The target was a MarR family transcriptional regulator.

Target sequence: MDADHAVERLTRSIEDFNSVFIRLPGTDRLSFSALSVLHTLSRRGPCRLSELVRTEQIKQPALTAAVSKLERDRLLVRGPDPSDGRAVLLSLTDIGRQLVVGRHTERADRLRALIDQLPAGRRKRLLGIAGVLDDIVSLADQQRPTDRQDPDHRQDLDDERTRP

Starting binder sequence: NKRRRLIKRMIKIIIRLYFIVRRRRRKVERKLERAGSSSRKGKKLRKIIEILEKIMQKLVRILERLQRLLRQV

Computed backbone of the complex, before any changes:
Amino acid sequence: MDADHAVERLTRSIEDFNSVFIRLPGTDRLSFSALSVLHTLSRRGPCRLSELVRTEQIKQPALTAAVSKLERDRLLVRGPDPSDGRAVLLSLTDIGRQLVVGRHTERADRLRALIDQLPAGRRKRLLGIAGVLDDIVSLADQQRPTDRQDPDHRQDLDDERTRP
Amino acid sequence: NKRRRLIKRMIKIIIRLYFIVRRRRRKVERKLERAGSSSRKGKKLRKIIEILEKIMQKLVRILERLQRLLRQV
């Protein structure tokens, strides 16, 4: 079997799958910036705004606007960084965590409905690839151009509270 | 204990209500976008959004109180 042909086929299949996958949850329309903030806080825990600006591929005004909107809805809060009282940490609230979980659960449920329509052998094969996908993601993370050790111990960039 | 379970159940209900109201607010926001914010219909829709936001804020306050109670139990 030609390895280049197989990789090309896999690439097209992943692209097509992703276009279906990203449309599975559809009930709450959040901006890309808001979803990125929620995802990062869910994965990494509390972060400084400056860390999010450096690690996201999103311009700072859009990121600041997304944070403000999420804070207004109480999906995240600002608090002092216990390791540096001059820094402000952003963290998910319980409601924010439930939003992230709920979107994930809805996507998983919709994906399960599609998978259940597959023949048993194909279903078993598909469910078995999760570890391989995790390995590929880990390899990609190791090869990503390094975010430099930026000074992220600077004072707060945004200390304004907008809560009612 | 029974008190702890009751508080956890109340927390789940409040979170569910929050998302129901938030979804309703989003639907009204879409209607406002179509109607235009300075139209007569748009002005009514803005008032509804303000009411829904106030309800959301109250639900968050109730949730915070329940979470404090749960930590004490």

Every structure and every effect on binding here was a computed prediction, presumably a reasonable guess but never a measurement.

## Round 1: positions 23, 26 and 27

We swapped R23G, R26N and K27L in the binder's first helix, and predicted affinity rose. R26 had only grazed the target's R29, whereas N26 hydrogen-bonded to target D28. G23 gave up a faint contact with target T27, and position 27 had no lasting contact either way. Shedding positive charge near a target arginine may have helped too. This design became the parent, the best so far and the base for further swaps.

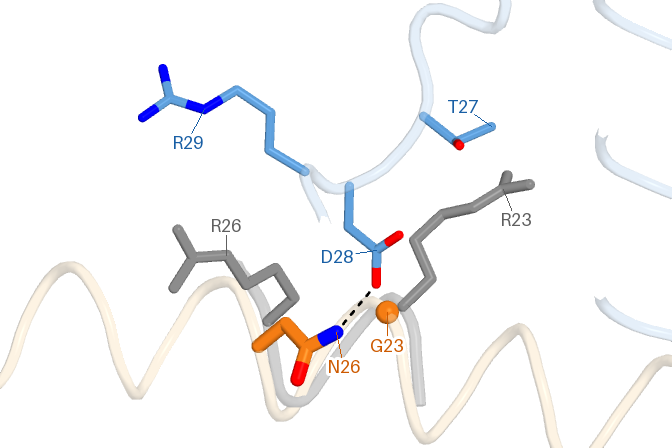
R26N and R23G beside target T27, D28 and R29, with old side chains gray, new ones orange and target residues blue. Dashes in these pictures mark polar contacts in a single prediction; the text goes by what most predictions agree on, which may be fewer bonds.

## Round 2: positions 19, 22, 56 and 63

With F19D, R22K, M56W and L63Y, predicted affinity fell sharply, and the binder could not be placed reliably. In the parent, F19 lay against the target's I95, Q98 and L99, L63 also met I95, and R22 formed salt bridges with target D28 and D73. Putting a charged aspartate on that greasy patch was a likely cost, though the swaps were not separated.

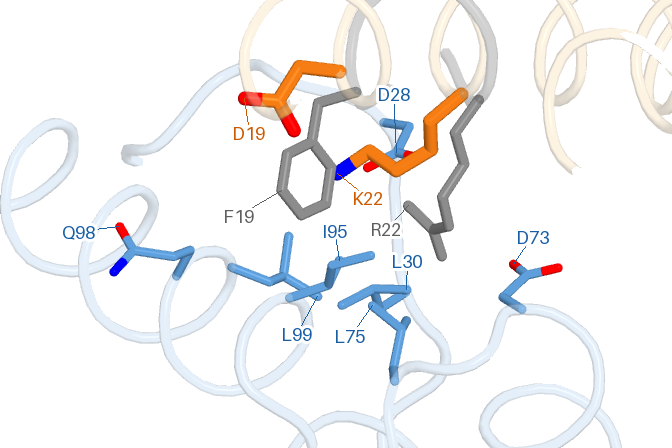
R22K and F19D laid onto the parent's pose, near target D28, D73, I95 and L99.

## Round 3: positions 13 and 22

I13E and R22L raised predicted affinity. Position 13 stayed off the interface. L22 traded the arginine's salt bridges for simple packing against target D73, while binder N26 now reached the backbone of target D28 and rested against R29. Binder Q67 lost its hydrogen bond to target D94. Salt bridges at position 22 were apparently dispensable, and both swaps went into the new parent.

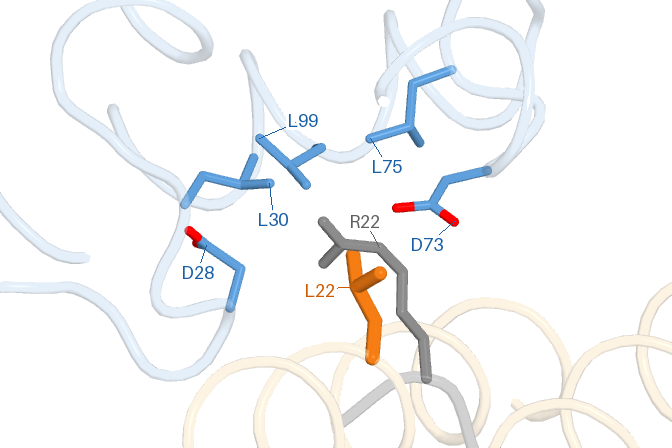
R22L among target D28, L30, D73, L75 and L99.

## Round 4: positions 26, 30 and 64

Predicted affinity dropped steeply after N26G, R30Y and E64W, and the binder took a different pose. N26 and R30 had hydrogen-bonded to the backbone of target D28 and R29, respectively; their replacements only brushed the target around L30. W64 leaned on target R74, T93 and I95, but could not keep E64's salt bridge to R74. The added bulk seemed a poor exchange for those polar contacts.

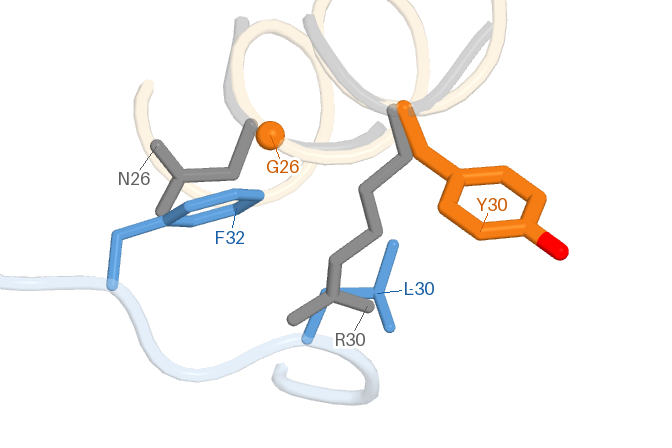
N26G and R30Y near target L30 and F32, with the parent laid onto the new pose.

## Round 5: positions 35, 52 and 60

The swaps A35V, L52N and V60I brought a large fall in predicted affinity. I60 sat against target R74 just as V60 had, and the other positions stayed clear of the target. Binder N26 lost a hydrogen bond to target K69, but the contacts hardly explained so large a fall. Replacing a leucine with asparagine might have destabilized the binder's own helices.

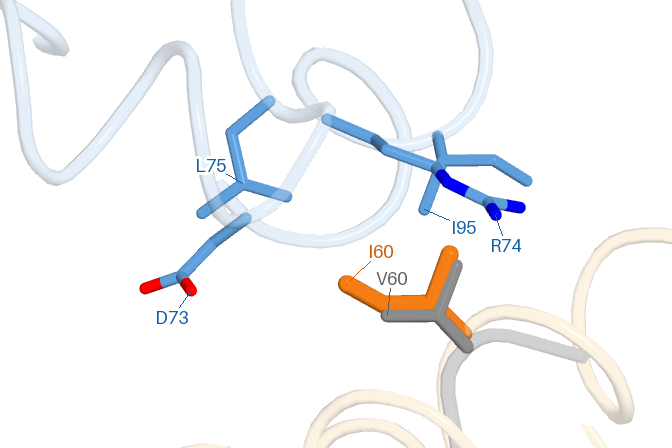
V60I near target D73, R74, L75 and I95, with the parent laid onto the new pose.

## Round 6: positions 18, 25, 29 and 30

Next came Y18R, R25E, E29K and R30M, and predicted affinity plunged, leaving no trustworthy pose. The parent's Y18 had hydrogen-bonded to the backbone of target D73 and pressed against I95. Binder R25 had paired with target D73, and binder E29 with target K69. Reversing both charges would have turned attraction into repulsion, one plausible cause among several.

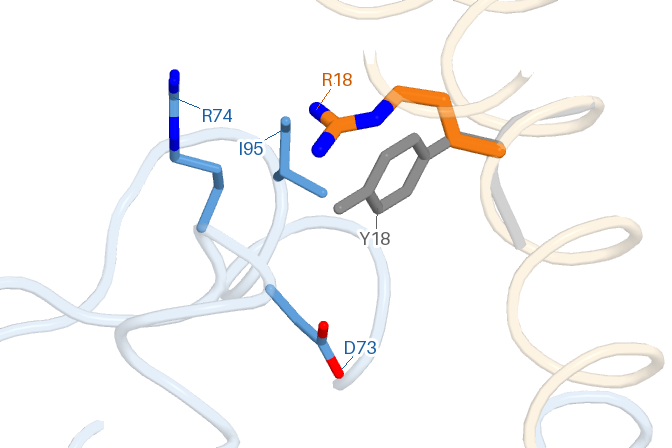
Y18R laid onto the parent's pose, beside target D73, R74 and I95.

## Round 7: positions 26 and 29

N26E with E29D lowered predicted affinity greatly. E26 left target D28 for S31 and F32, and the shorter D29 lost the salt bridge to target K69. The binder slid, gaining contacts with target G102 and D109 while its Y18 and F19 came off target I95. Keeping the negative charge at position 29 was not enough to hold this variant in place.

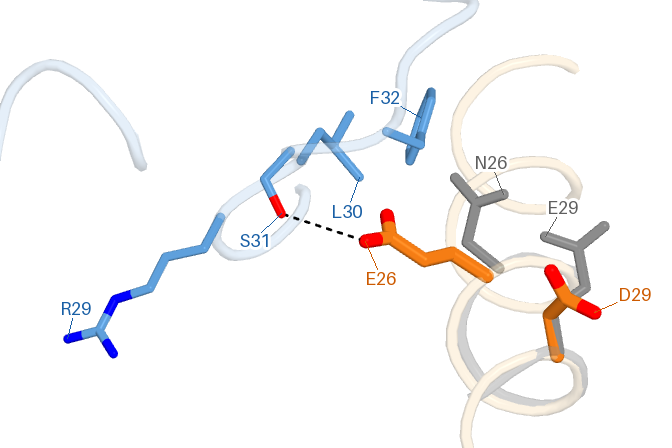
N26E and E29D near target R29, L30, S31 and F32, with the parent laid onto the new pose.

## Round 8: positions 12 and 25

After K12P and R25Q, predicted affinity fell. Q25 hydrogen-bonded to target K69, which removed a like-charge pairing but sacrificed the salt bridge to target D73. Again the binder shifted, and its Y18 and F19 left target I95. The lost bridge may have been responsible, though proline, which made no lasting target contact, could also have distorted the first helix.

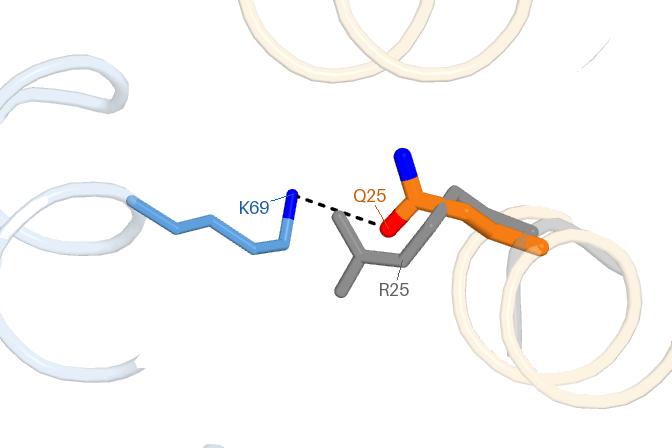
R25Q beside target K69, with the parent laid onto the new pose.

## Round 9: positions 19, 25 and 63

F19Y, R25F and L63E sent predicted affinity far down, with no dependable placement of the binder. F19 and L63 had both covered target I95, so the swaps brought a hydroxyl and a charge to a nonpolar surface. F25, meanwhile, could not form a salt bridge with target D73. Any of these could have contributed.

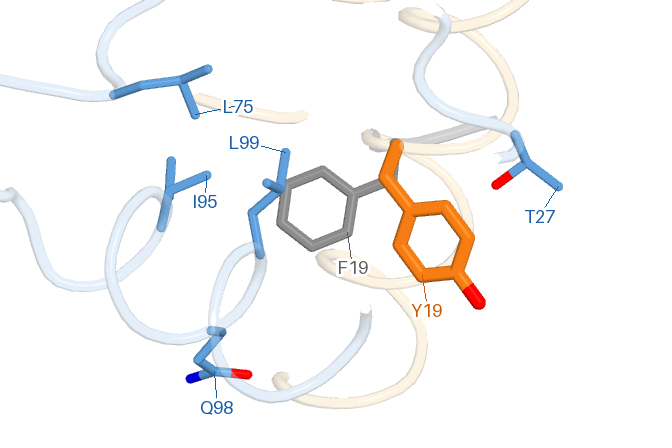
F19Y laid onto the parent's pose, near target L75, I95, Q98 and L99.

## Round 10: positions 18, 23, 30 and 67

We tried Y18L, G23R, R30Q and Q67H, and predicted affinity fell heavily. The pose was too uncertain to read. Leucine lacked the hydroxyl for Y18's bond to the target's D73 backbone, and arginine returned bulk and charge where G23 had skimmed target T27, D28 and R29. Binder R30's hold on target R29 was also at stake.

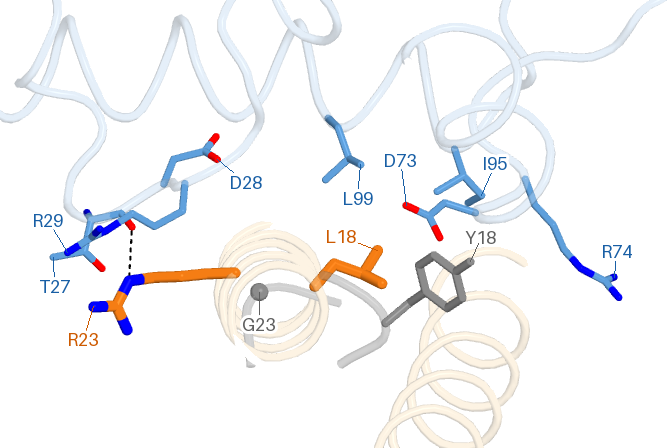
G23R and Y18L with target T27, D28, R29, D73 and I95.

## Round 11: positions 18 and 64

Y18F and E64D caused a steep drop in predicted affinity, and no reliable pose emerged. Phenylalanine kept the ring that had met target I95 but lacked the hydroxyl for the D73 backbone. Aspartate kept the charge that had paired with target R74 but shortened its reach. At least one of these small details appeared to matter a great deal.

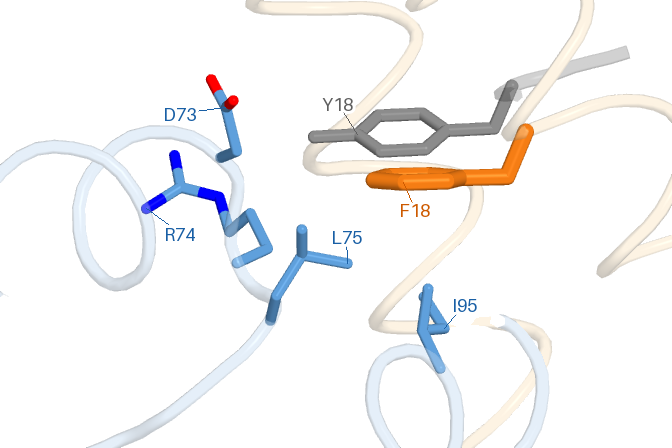
Y18F beside target D73, R74, L75 and I95.

## Round 12: positions 19, 22, 25 and 67

Predicted affinity tumbled with F19T, L22S, R25E and Q67L, and the binder's position became uncertain. Small polar residues replaced F19 and L22, probably leaving less surface against target I95, L99 and D73. As in round 6, E25 put a negative charge where the parent had paired with the acidic D73.

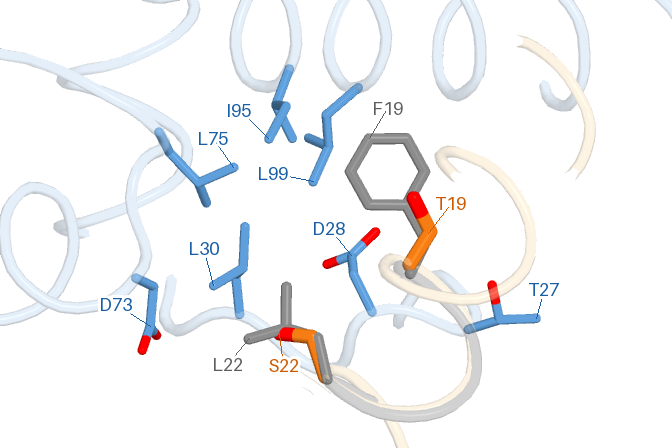
F19T and L22S laid onto the parent's pose, near target D28, D73, I95 and L99.

## Round 13: positions 23 and 27

Under G23N and L27H, predicted affinity fell a long way. N23 added hydrogen bonds to the backbone of target T27 and R29. However, H27 only grazed R29, where L27 had by now settled, and binder N26 lost its bond to the target's D28 backbone. A side chain at position 23 may have disturbed the fit along this loop despite its new bonds.

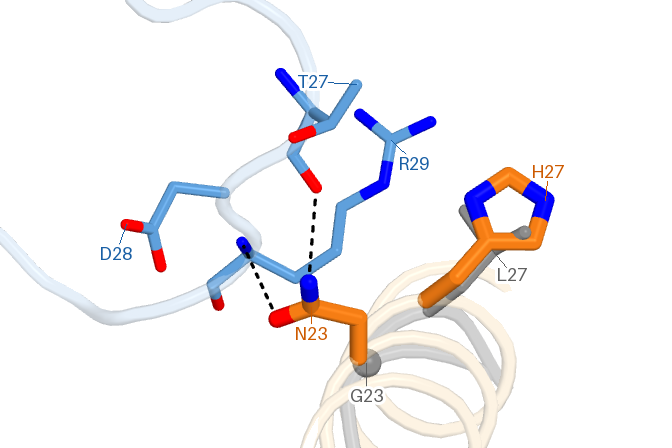
G23N and L27H against target T27, D28 and R29.

## Round 14: positions 19, 57, 69 and 72

With F19L, Q57E, L69M and Q72A, predicted affinity rose. L19 kept contact with target I95 and L99 but left Q98. Binder K12 gained a backbone hydrogen bond to Q98, and binder I15 settled against target D94 and I95, although N26 lost its bond to target K69. The smaller leucine perhaps let the helix sit closer, but the other swaps, all away from the interface, could have contributed. All were carried into the new parent.

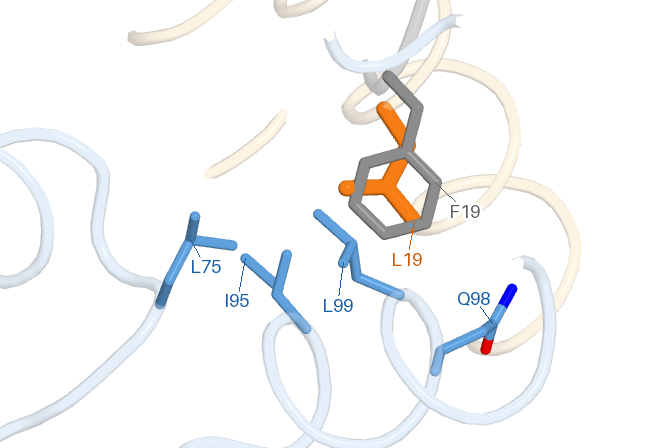
F19L among target L75, I95, Q98 and L99.

## Round 15: positions 19 and 64

L19F and E64Q lowered predicted affinity. F19 touched target Q98 again, while binder K12 lost its bond to Q98 and I15 left target D94, undoing part of the previous gain. Neutral Q64 kept only a faint contact with target R74 in place of the salt bridge. The result fitted a preference for leucine at 19, glutamate at 64, or both.

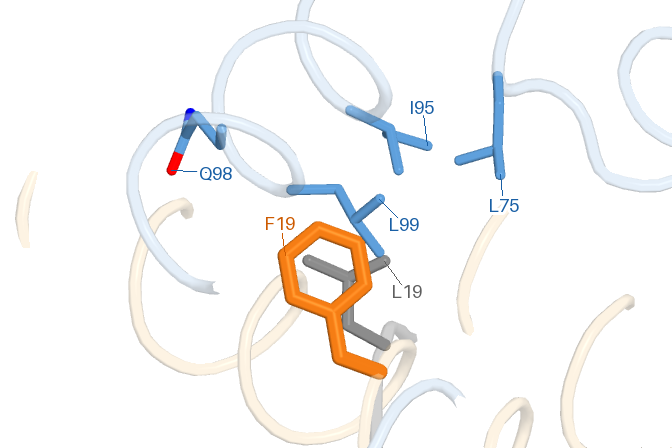
L19F among target L75, I95, Q98 and L99.

## Round 16: positions 16 and 30

R16T and R30K left predicted affinity essentially unchanged. T16 made a hydrogen bond to target Q98, which R16 had only brushed. K30 let go of target R29, losing a backbone bond and packing but also an awkward like-charge pairing. These effects may have cancelled or simply been small, and the parent stayed.

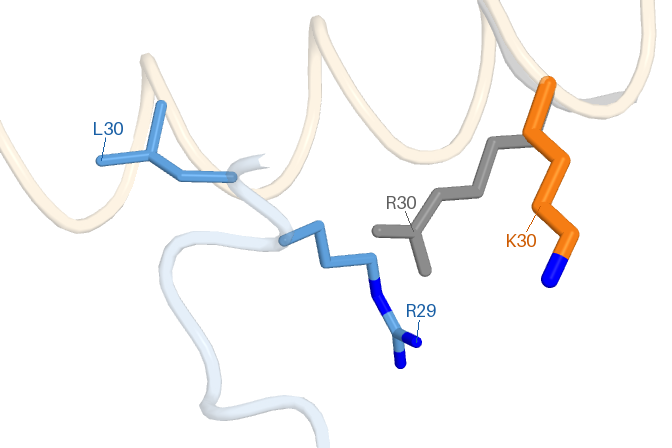
R30K near target R29 and L30.

## The best design and the target's preferences

The best design came from round 14 and carried I13E, F19L, R22L, R23G, R26N, K27L, Q57E, L69M and Q72A. Its modelled interface was confident, and its predicted affinity stood far above the start.

Final binder sequence: NKRRRLIKRMIKEIIRLYLIVLGRRNLVERKLERAGSSSRKGKKLRKIIEILEKIMEKLVRILERLQRMLRAV

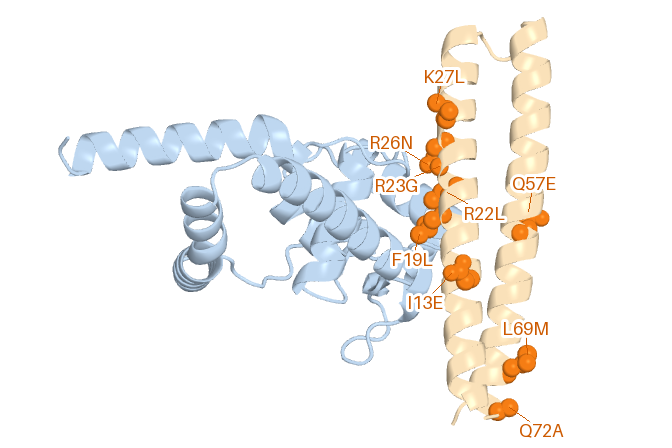
The whole final complex, with the target pale blue, the binder pale orange and side chains that differ from the start as orange spheres.

Because swaps always came in groups, each single preference remained an inference. The predictions favored a nonpolar core of binder I15, L19 and L63 around target I95, with L19 also reaching L99. Binder Y18 supplied both a ring for I95 and a hydroxyl for the D73 backbone, and L22 rested beside D73.

Around that core, they favored long side chains of complementary charge: binder R25 for target D73, E29 for target K69, and E64 for target R74. Along the target's loop from T27 to R29, the favored binder residues were a tiny G23, a hydrogen-bonding N26 and a nonpolar L27.

The predictions argued against polar or charged residues at binder positions 19 and 63, removing the hydroxyl at 18, adding a side chain at 23, and reversing, neutralizing or shortening the charged partners. New contacts did not make up for losing the fit around the target's D73 and I95.